# Fitting a nanobody to the helical face of a YlbF family regulator

This site asks one binder to satisfy two kinds of chemistry. The target, a YlbF family regulator from Clostridia, presents a helical surface where hydrophobic side chains lie beside amides and charges of both signs, so covering the nonpolar parts risks burying a polar group without a partner. Every structure and binding effect described here is a computed prediction, not a measurement.

Target sequence: MAKDAITMFKEAAAQLQREEAYLALEGTRKKNDEDEALQQLIGDFNLARIDLNSELSKSADKDQDKVNELNVKVNQLYNDIMANQSMAAYNEAKAELESVMNYVNAIINTAVNGGDPMTVEEPQQGGCSGSCASCSGCH

Starting nanobody: EVQLVESGGGLVQTGGSLRLSCTASGSLSSLDNLGWYRQVPGTQYELVAGITSGGTTNYEDSVKGRFTISRDNAKNTLYLQMNSLKPEDTGMYYCAGWSFSDIIFSWGQGTQVTVSS

Backbone model:
Amino acid sequence: MAKDAITMFKEAAAQLQREEAYLALEGTRKKNDEDEALQQLIGDFNLARIDLNSELSKSADKDQDKVNELNVKVNQLYNDIMANQSMAAYNEAKAELESVMNYVNAIINTAVNGGDPMTVEEPQQGGCSGSCASCSGCH
Amino acid sequence: EVQLVESGGGLVQTGGSLRLSCTASGSLSSLDNLGWYRQVPGTQYELVAGITSGGTTNYEDSVKGRFTISRDNAKNTLYLQMNSLKPEDTGMYYCAGWSFSDIIFSWGQGTQVTVSS
């Protein structure tokens, strides 16, 4: 136990990068990069968003029919991205890593508040309950 | 929340070169899909070049072999090296990015490129 806490945290973070939850997420990220259909959907989404934002930035002569059409297109592309098989696998792997990070945060928070970090049990799965669209601590 | 700012546009003669830069206010490495997009006058917006976090690139057919996209995460900067410029490359160029983890879209205000014949 000669190392200081910062060194030990760095070593623990490095070990996390070798564990299944991290490696699974990195594998799905790589599959996203290689999925041509997904990359096409993302490109189409980006183009539609740029076009929509350009129209919305007009002060006086917005084409409201174009805005409505682009909003529909953006929403459909978003839904298609989320339904893509590679993206779905990424989201599942992300949720697993978030569960690991919740446990790590519970350990650290217990310690800094004067509790015994060795007694901290893994939080129940679904404690954040899939209701949070970006459940990274919900901000 | 990553803000992107483009620079490096200007007036150049046919056959000339320009290098566009896109600087991020946050960490560029948090964006999984980065790209340069343009609007050539009288046309729709189009993807010019894209790059993934793993370094895979893609290019619109008309710029392939002339343009090179690259990223330098240490400098928080995305680049577009544009060689052998043609009048049809004239347009407003935008940097944009996407993050898988937060499903956020970021884009800049654009930089004008004008290629004179």
């Amino acid at each position: 136990m000669a190392k200081d806490a910062i060194t030990m945290f760095k070593e623990a973070a490095a070990q996390l990068q070798r564990e299944e939850a991290y490696l699974a997420l990195e594998g799905t990220r790589k599959k996203n990069d290689e999925d041509e259909a997904l990359q096409q959907l993302i490109g189409d989404f980006n183009l539609a968003r740029i076009d929509l934002n350009s129209e919305l930035s007009k002060s006086a002569d917005k084409d409201q029919d174009k805005v409505n059409e682009l909003n529909v297109k953006v929403n459909q592309l978003y839904n298609d991205i989320m339904a893509n098989q590679s993206m779905a696998a990424y989201n599942e792997a992300k949720a697993e890593l978030e569960s690991v990070m919740n446990y790590v945060n519970a350990i650290i928070n217990t310690a800094v508040n004067g509790g015994d970090p060795m007694t901290v049990e893994e939080p129940q799965q679904g404690g954040c309950s899939g209701s949070c669209a970006s459940c990274s601590g919900c901000h | 929340e990553v803000q992107l700012v483009e620079s490096g546009g200007g007036l150049v003669q046919t056959g000339g070169s320009l290098r566009l830069s896109c600087t991020a206010s946050g960490s560029l490495s948090s964006l999984d899909n980065l790209g340069w997009y343009r609007q050539v006058p009288g046309t729709q917006y189009e993807l010019v070049a894209g790059i993934t976090s793993g370094g895979t690139t893609n290019y619109e057919d008309s710029v392939k072999g002339r343009f090179t996209i690259s990223r330098d995460n240490a400098k928080n900067t995305l680049y577009l090296q544009m060689n052998s410029l043609k009048p049809e490359d004239t347009g407003m160029y935008y940097c944009a990015g996407w993050s898988f983890s937060d499903i956020i879209f970021s884009w800049g205000q654009g930089t004008q490129v004008t290629v004179s014949s």

Numbering runs sequentially along each chain, without an antibody scheme. Edited positions always belong to the binder. Each round is built on, and compared with, the working design, meaning the best so far.

## CDR1, CDR2 and the start of CDR3

Round 1 changes D to Y at position 32 and W to K at position 98. The aspartate forms a salt bridge with target R29, and the tryptophan lies against target I42, F45 and I81. The variant scores below the starting design and is set aside. It has no reliable pose, so the cost could come from either edit or their combination.

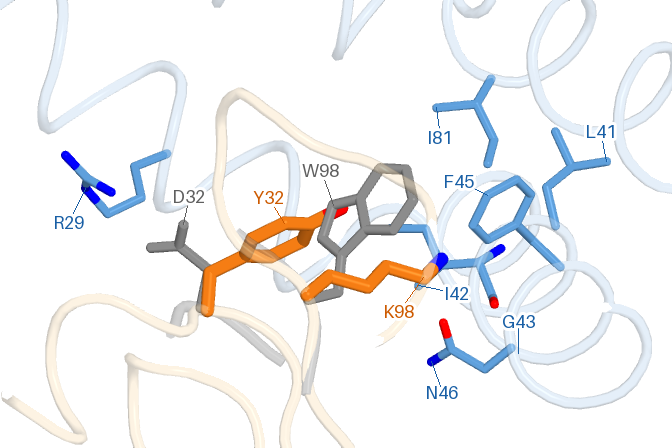
D to Y at 32 and W to K at 98 are laid onto the earlier pose near target R29, I42 and F45, with old side chains gray, new ones orange and target residues blue. The close-ups each come from a single predicted structure, whose polar contacts are dashed; the text follows the consensus of the predictions, so the two can differ.

Round 2 pairs D to N at position 32, the partner of target R29, with S to G at position 53, which only grazes target R29 and D33. The pair is expected to hurt binding and is dropped. The model cannot place it with confidence; losing the salt bridge or loosening CDR2 with glycine might contribute.

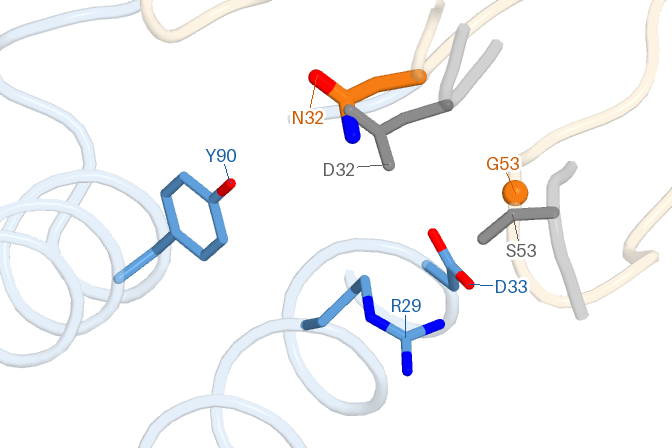
D to N at 32 and S to G at 53 are shown with target R29, D33 and Y90.

Round 3 replaces two aromatics: W to I at position 98, beside target I42, F45 and I81, and F to R at position 100, beside target N32, I42, M87 and Y90. This variant is predicted to bind better and becomes the working design. The isoleucine still touches target I42 and F45. The arginine makes a salt bridge with target D33, hydrogen-bonds to target N32 and rests on target M87. These polar partners plausibly outweigh the like charge of nearby target R29, though neither edit is tested alone.

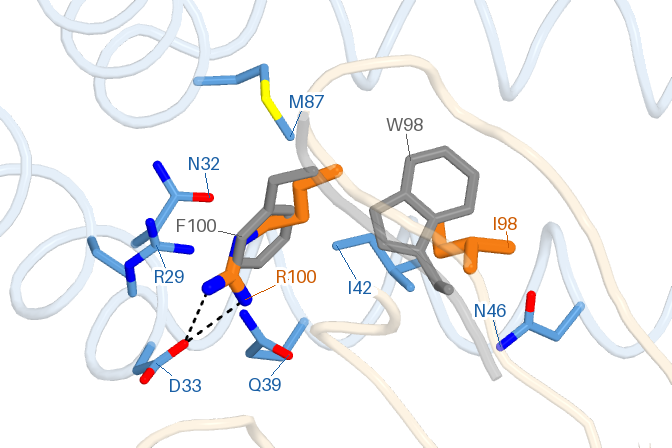
W to I at 98 and F to R at 100 appear with target R29, N32, D33, I42 and M87.

Round 4 revisits both sites, with I to H at position 98, which contacts target I42 and F45, and R to V at position 100, which pairs with target D33. The result underperforms in silico and is not kept. The histidine hydrogen-bonds to target N46, and the valine sits against target F45, Y78 and I81. These contacts apparently cannot repay the loss of the salt bridge and of binder N33's hold on target Q39 and I42.

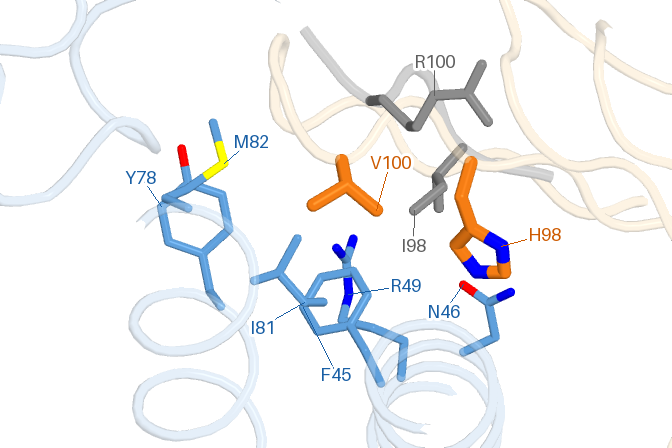
I to H at 98 and R to V at 100 are shown by target F45, N46 and Y78, with the old binder laid onto the new pose.

## The loops along the central target helix

Round 5 makes D to S at position 32, by now barely in reach of target R29, and F to Y at position 105, whose ring lies on target N46, R49 and I50. The variant scores far below the working design and is discarded. No dependable pose emerges. The added hydroxyl may be hard to accommodate, but its effect is not isolated.

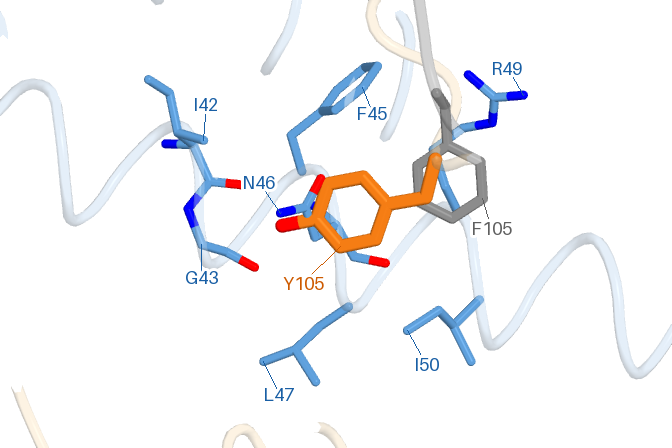
F to Y at 105 is laid onto the earlier pose among target N46, R49 and I50.

In round 6 the edits are R to Q at position 100, the partner of target D33, and I to Y at position 103, which nestles against target F45, Y78 and M82. Predicted binding is much worse, so neither is retained. The pose is uncertain, but glutamine cannot form a salt bridge, and tyrosine may crowd a patch that fits isoleucine.

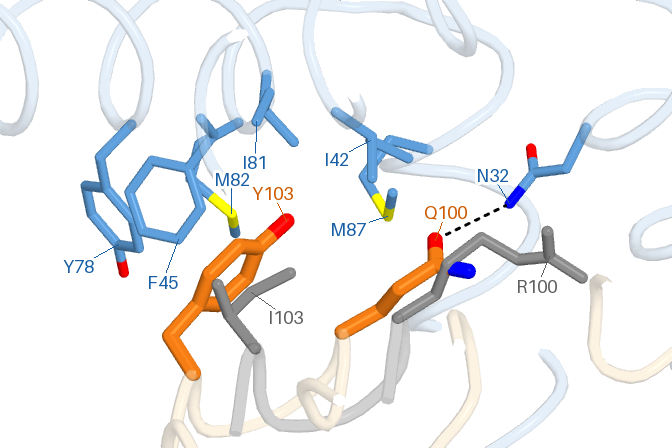
R to Q at 100 and I to Y at 103 appear with target N32, F45, Y78 and M82.

Round 7 combines D to S at position 32, at the fringe of target R29, with I to K at position 98, on target I42 and F45. The pair is superior by the score and is carried forward. The serine brushes target D33, the lysine lies along target I42, and the pose shifts. Binder Q44 and the backbone of binder Y45 now engage target D51, and the backbone of binder I103 hydrogen-bonds to target N46. Binder Y37 loses target N46, and binder N33 loses target I42. The gain may come from this reseating. Both edits appeared earlier in lower-scoring pairs, so context evidently matters.

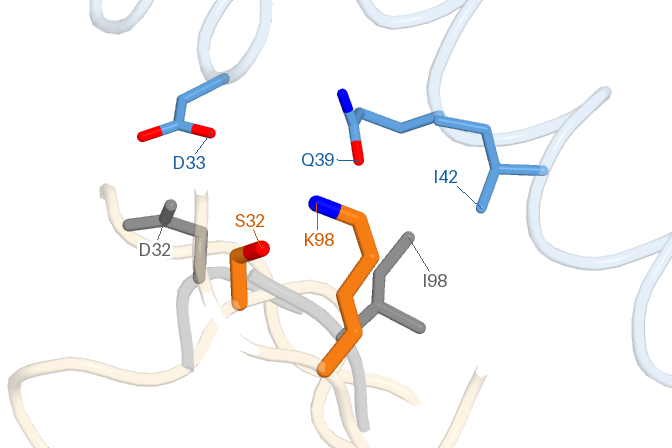
D to S at 32 and I to K at 98 are shown by target D33, Q39 and I42, with the old binder laid onto the new pose.

Round 8 introduces N to S at position 33, which hydrogen-bonds to target Q39, and F to T at position 105, which covers target G43 and N46. The variant is far inferior by the score, and the working design stands. With no trustworthy pose, one can only suspect that the shorter side chains fall short of these partners.

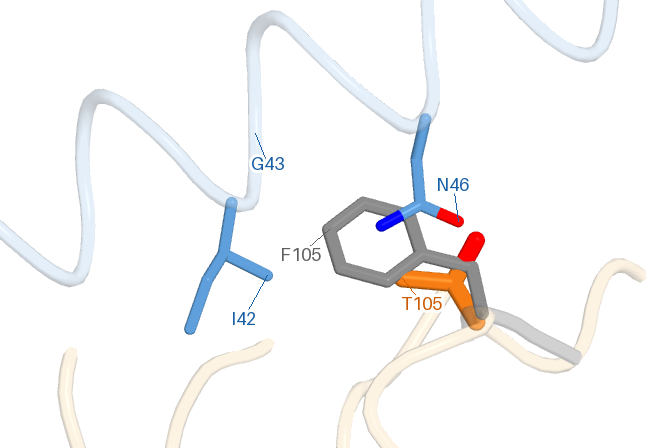
F to T at 105 is laid onto the earlier pose beside target I42, G43 and N46.

Round 9 tries S to N at position 53, marginally touching target D33, and K to T at position 98, against target I42. The variant scores about level, leaving the working design in place. The asparagine stays peripheral, while the threonine touches target I42 and F45 and hydrogen-bonds to target N46. The pose shifts, restoring the contacts lost by binder N33 and Y37 in round 7 but giving up that round's gains. The two arrangements seem to be an even trade.

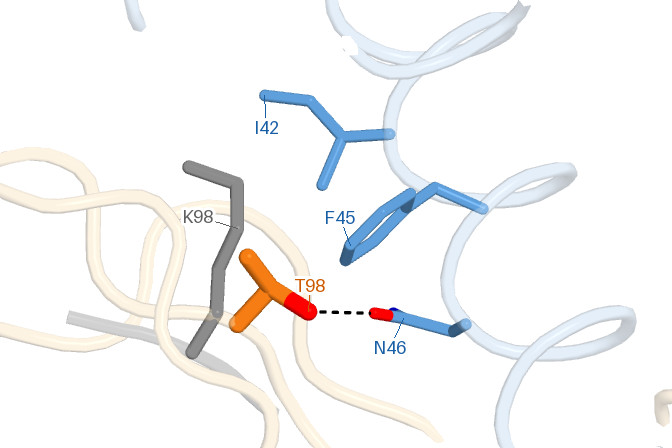
K to T at 98 is shown by target I42, F45 and N46, with the old binder laid onto the new pose.

## The body of CDR3 and its CDR1 neighbors

Round 10 brings S to P at position 101, which skims target Y90, and I to Y at position 104, which leans on target F45 and R49. Predicted binding is essentially unchanged, and the edits are not adopted. Both new residues keep the same partners, although binder W107 leaves target N46. Extra bulk at 104 seems to add little.

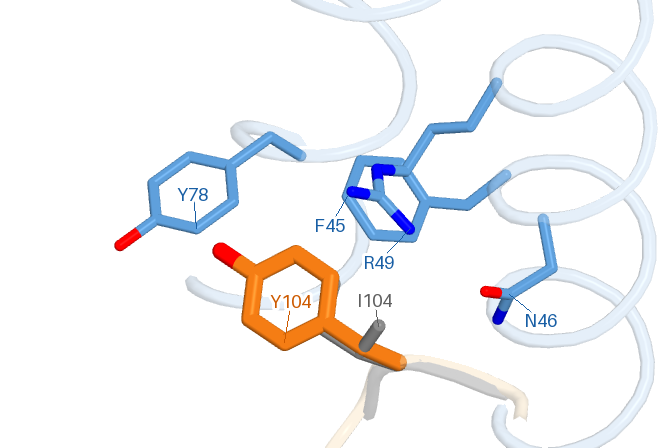
I to Y at 104 appears with target F45, N46, R49 and Y78.

Round 11 makes R to Y at position 100, which touches target R29 and pairs with target D33, and I to N at position 103, set among target I42, F45, Y78 and I81. The variant underperforms badly in silico and is abandoned. It yields no credible pose. Removing a charge pair while bringing an amide to a hydrophobic patch is a likely explanation.

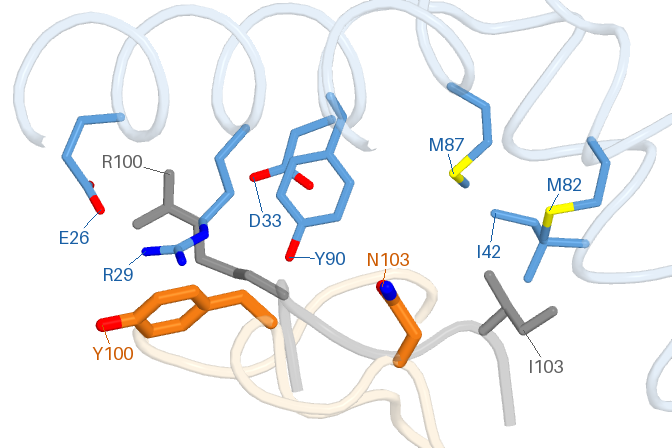
R to Y at 100 and I to N at 103 are laid onto the earlier pose near target R29, D33, I42 and M82.

Round 12 changes S to D at position 101, near target Y90, and I to E at position 103, in that same hydrophobic patch. These edits are expected to hurt greatly and go no further. The pose is unresolved, but burying a carboxylate at 103 would probably be costly. The aspartate's share is unknown.

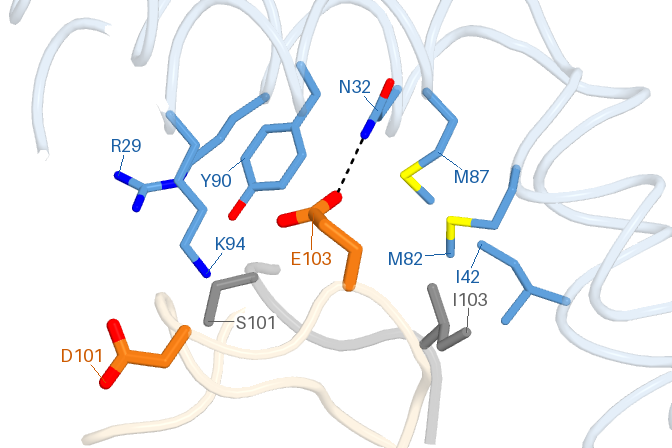
S to D at 101 and I to E at 103 are shown with target I42, M82, Y90 and K94.

Round 13 couples S to Y at position 32, just touching target D33, with F to N at position 105, over target G43 and N46. The variant scores well below the working design, which stays. In a different pose, the tyrosine lies on target R29, while the asparagine meets target I42 and keeps the backbone hydrogen bond to target N46. That bond alone seems insufficient, and the phenyl ring may help seat the loop, though the tyrosine could also be responsible.

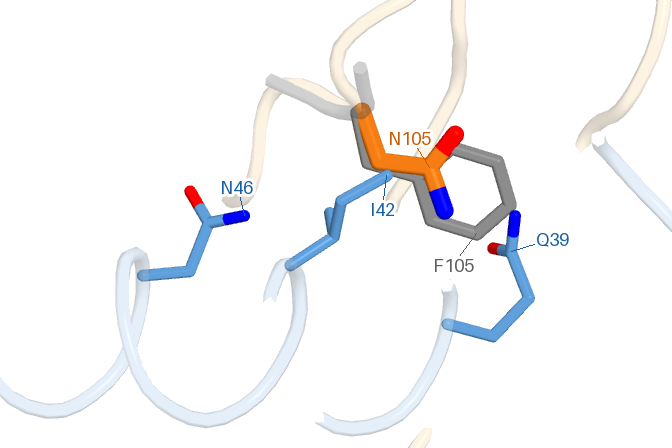
F to N at 105 is shown by target Q39, I42 and N46, with the old binder laid onto the new pose.

Round 14 tests R to N at position 100, beside target R29 and D33, and I to P at position 104, beside target F45 and R49. It is predicted to bind far worse and is passed over. No pose is convincing. Asparagine lacks arginine's reach and charge, and proline may distort the backbone between binder I103 and F105, which both hydrogen-bond to target N46.

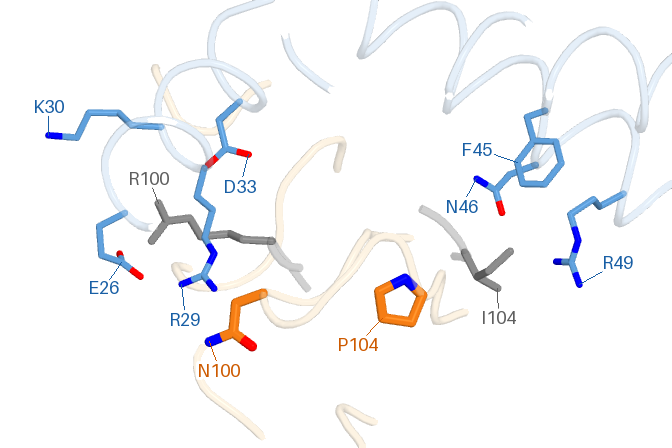
R to N at 100 and I to P at 104 are laid onto the earlier pose near target R29, D33, F45 and R49.

Round 15 makes N to R at position 33, hydrogen-bonded to target Q39, and I to N at position 104, resting on target F45 and R49. The pair outperforms the working design in silico and replaces it. The new arginine forms salt bridges with target D33 and E36, and the asparagine hydrogen-bonds to target R49. Binder S32 gains a hydrogen bond to target D33, while binder R100 gives up that partner and pairs with target E26. Fuller pairing of the target's charges probably explains the gain, which belongs to the edits jointly.

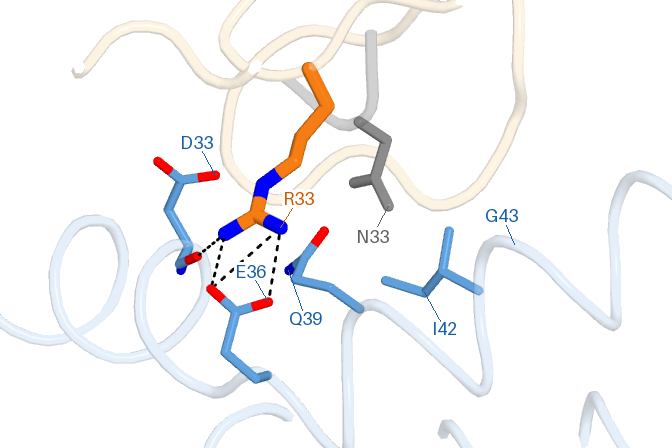
N to R at 33 appears with target D33, E36 and Q39.

## The whole interface

The round 15 design is the best overall, carrying S32, R33, K98, R100 and N104. It scores far above the start, and its predicted interface is moderately confident.

Final nanobody: EVQLVESGGGLVQTGGSLRLSCTASGSLSSLSRLGWYRQVPGTQYELVAGITSGGTTNYEDSVKGRFTISRDNAKNTLYLQMNSLKPEDTGMYYCAGKSRSDINFSWGQGTQVTVSS

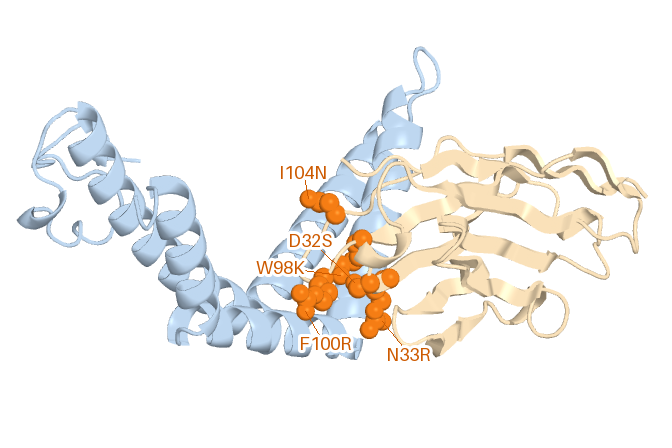
The final complex shows the target in pale blue, the binder in pale orange and side chains that differ from the start as orange spheres.

The predictions favor long, positive side chains facing the target's acidic stretch: binder R33 for target D33 and E36, and binder R100 for target E26. They also favor keeping binder I103 against target I42, F45 and Y78, and binder F105 against target N46, with both backbones hydrogen-bonded to that asparagine. The unedited framework residues Y37, Q44, Y45 and W107 extend the interface across target N46, L47, I50 and D51.

Binder position 98 appears to need no aromatic ring, since lysine or threonine can cover target I42. Serine suits binder position 32 in this context, and asparagine at 104 offers target R49 a polar partner. The predictions argue against neutral replacements for binder R100, polar or bulky residues at 103, any tested substitute for F105, tyrosine at 32 and proline at 104. Because every round changes two residues, these preferences remain inferences from pairs.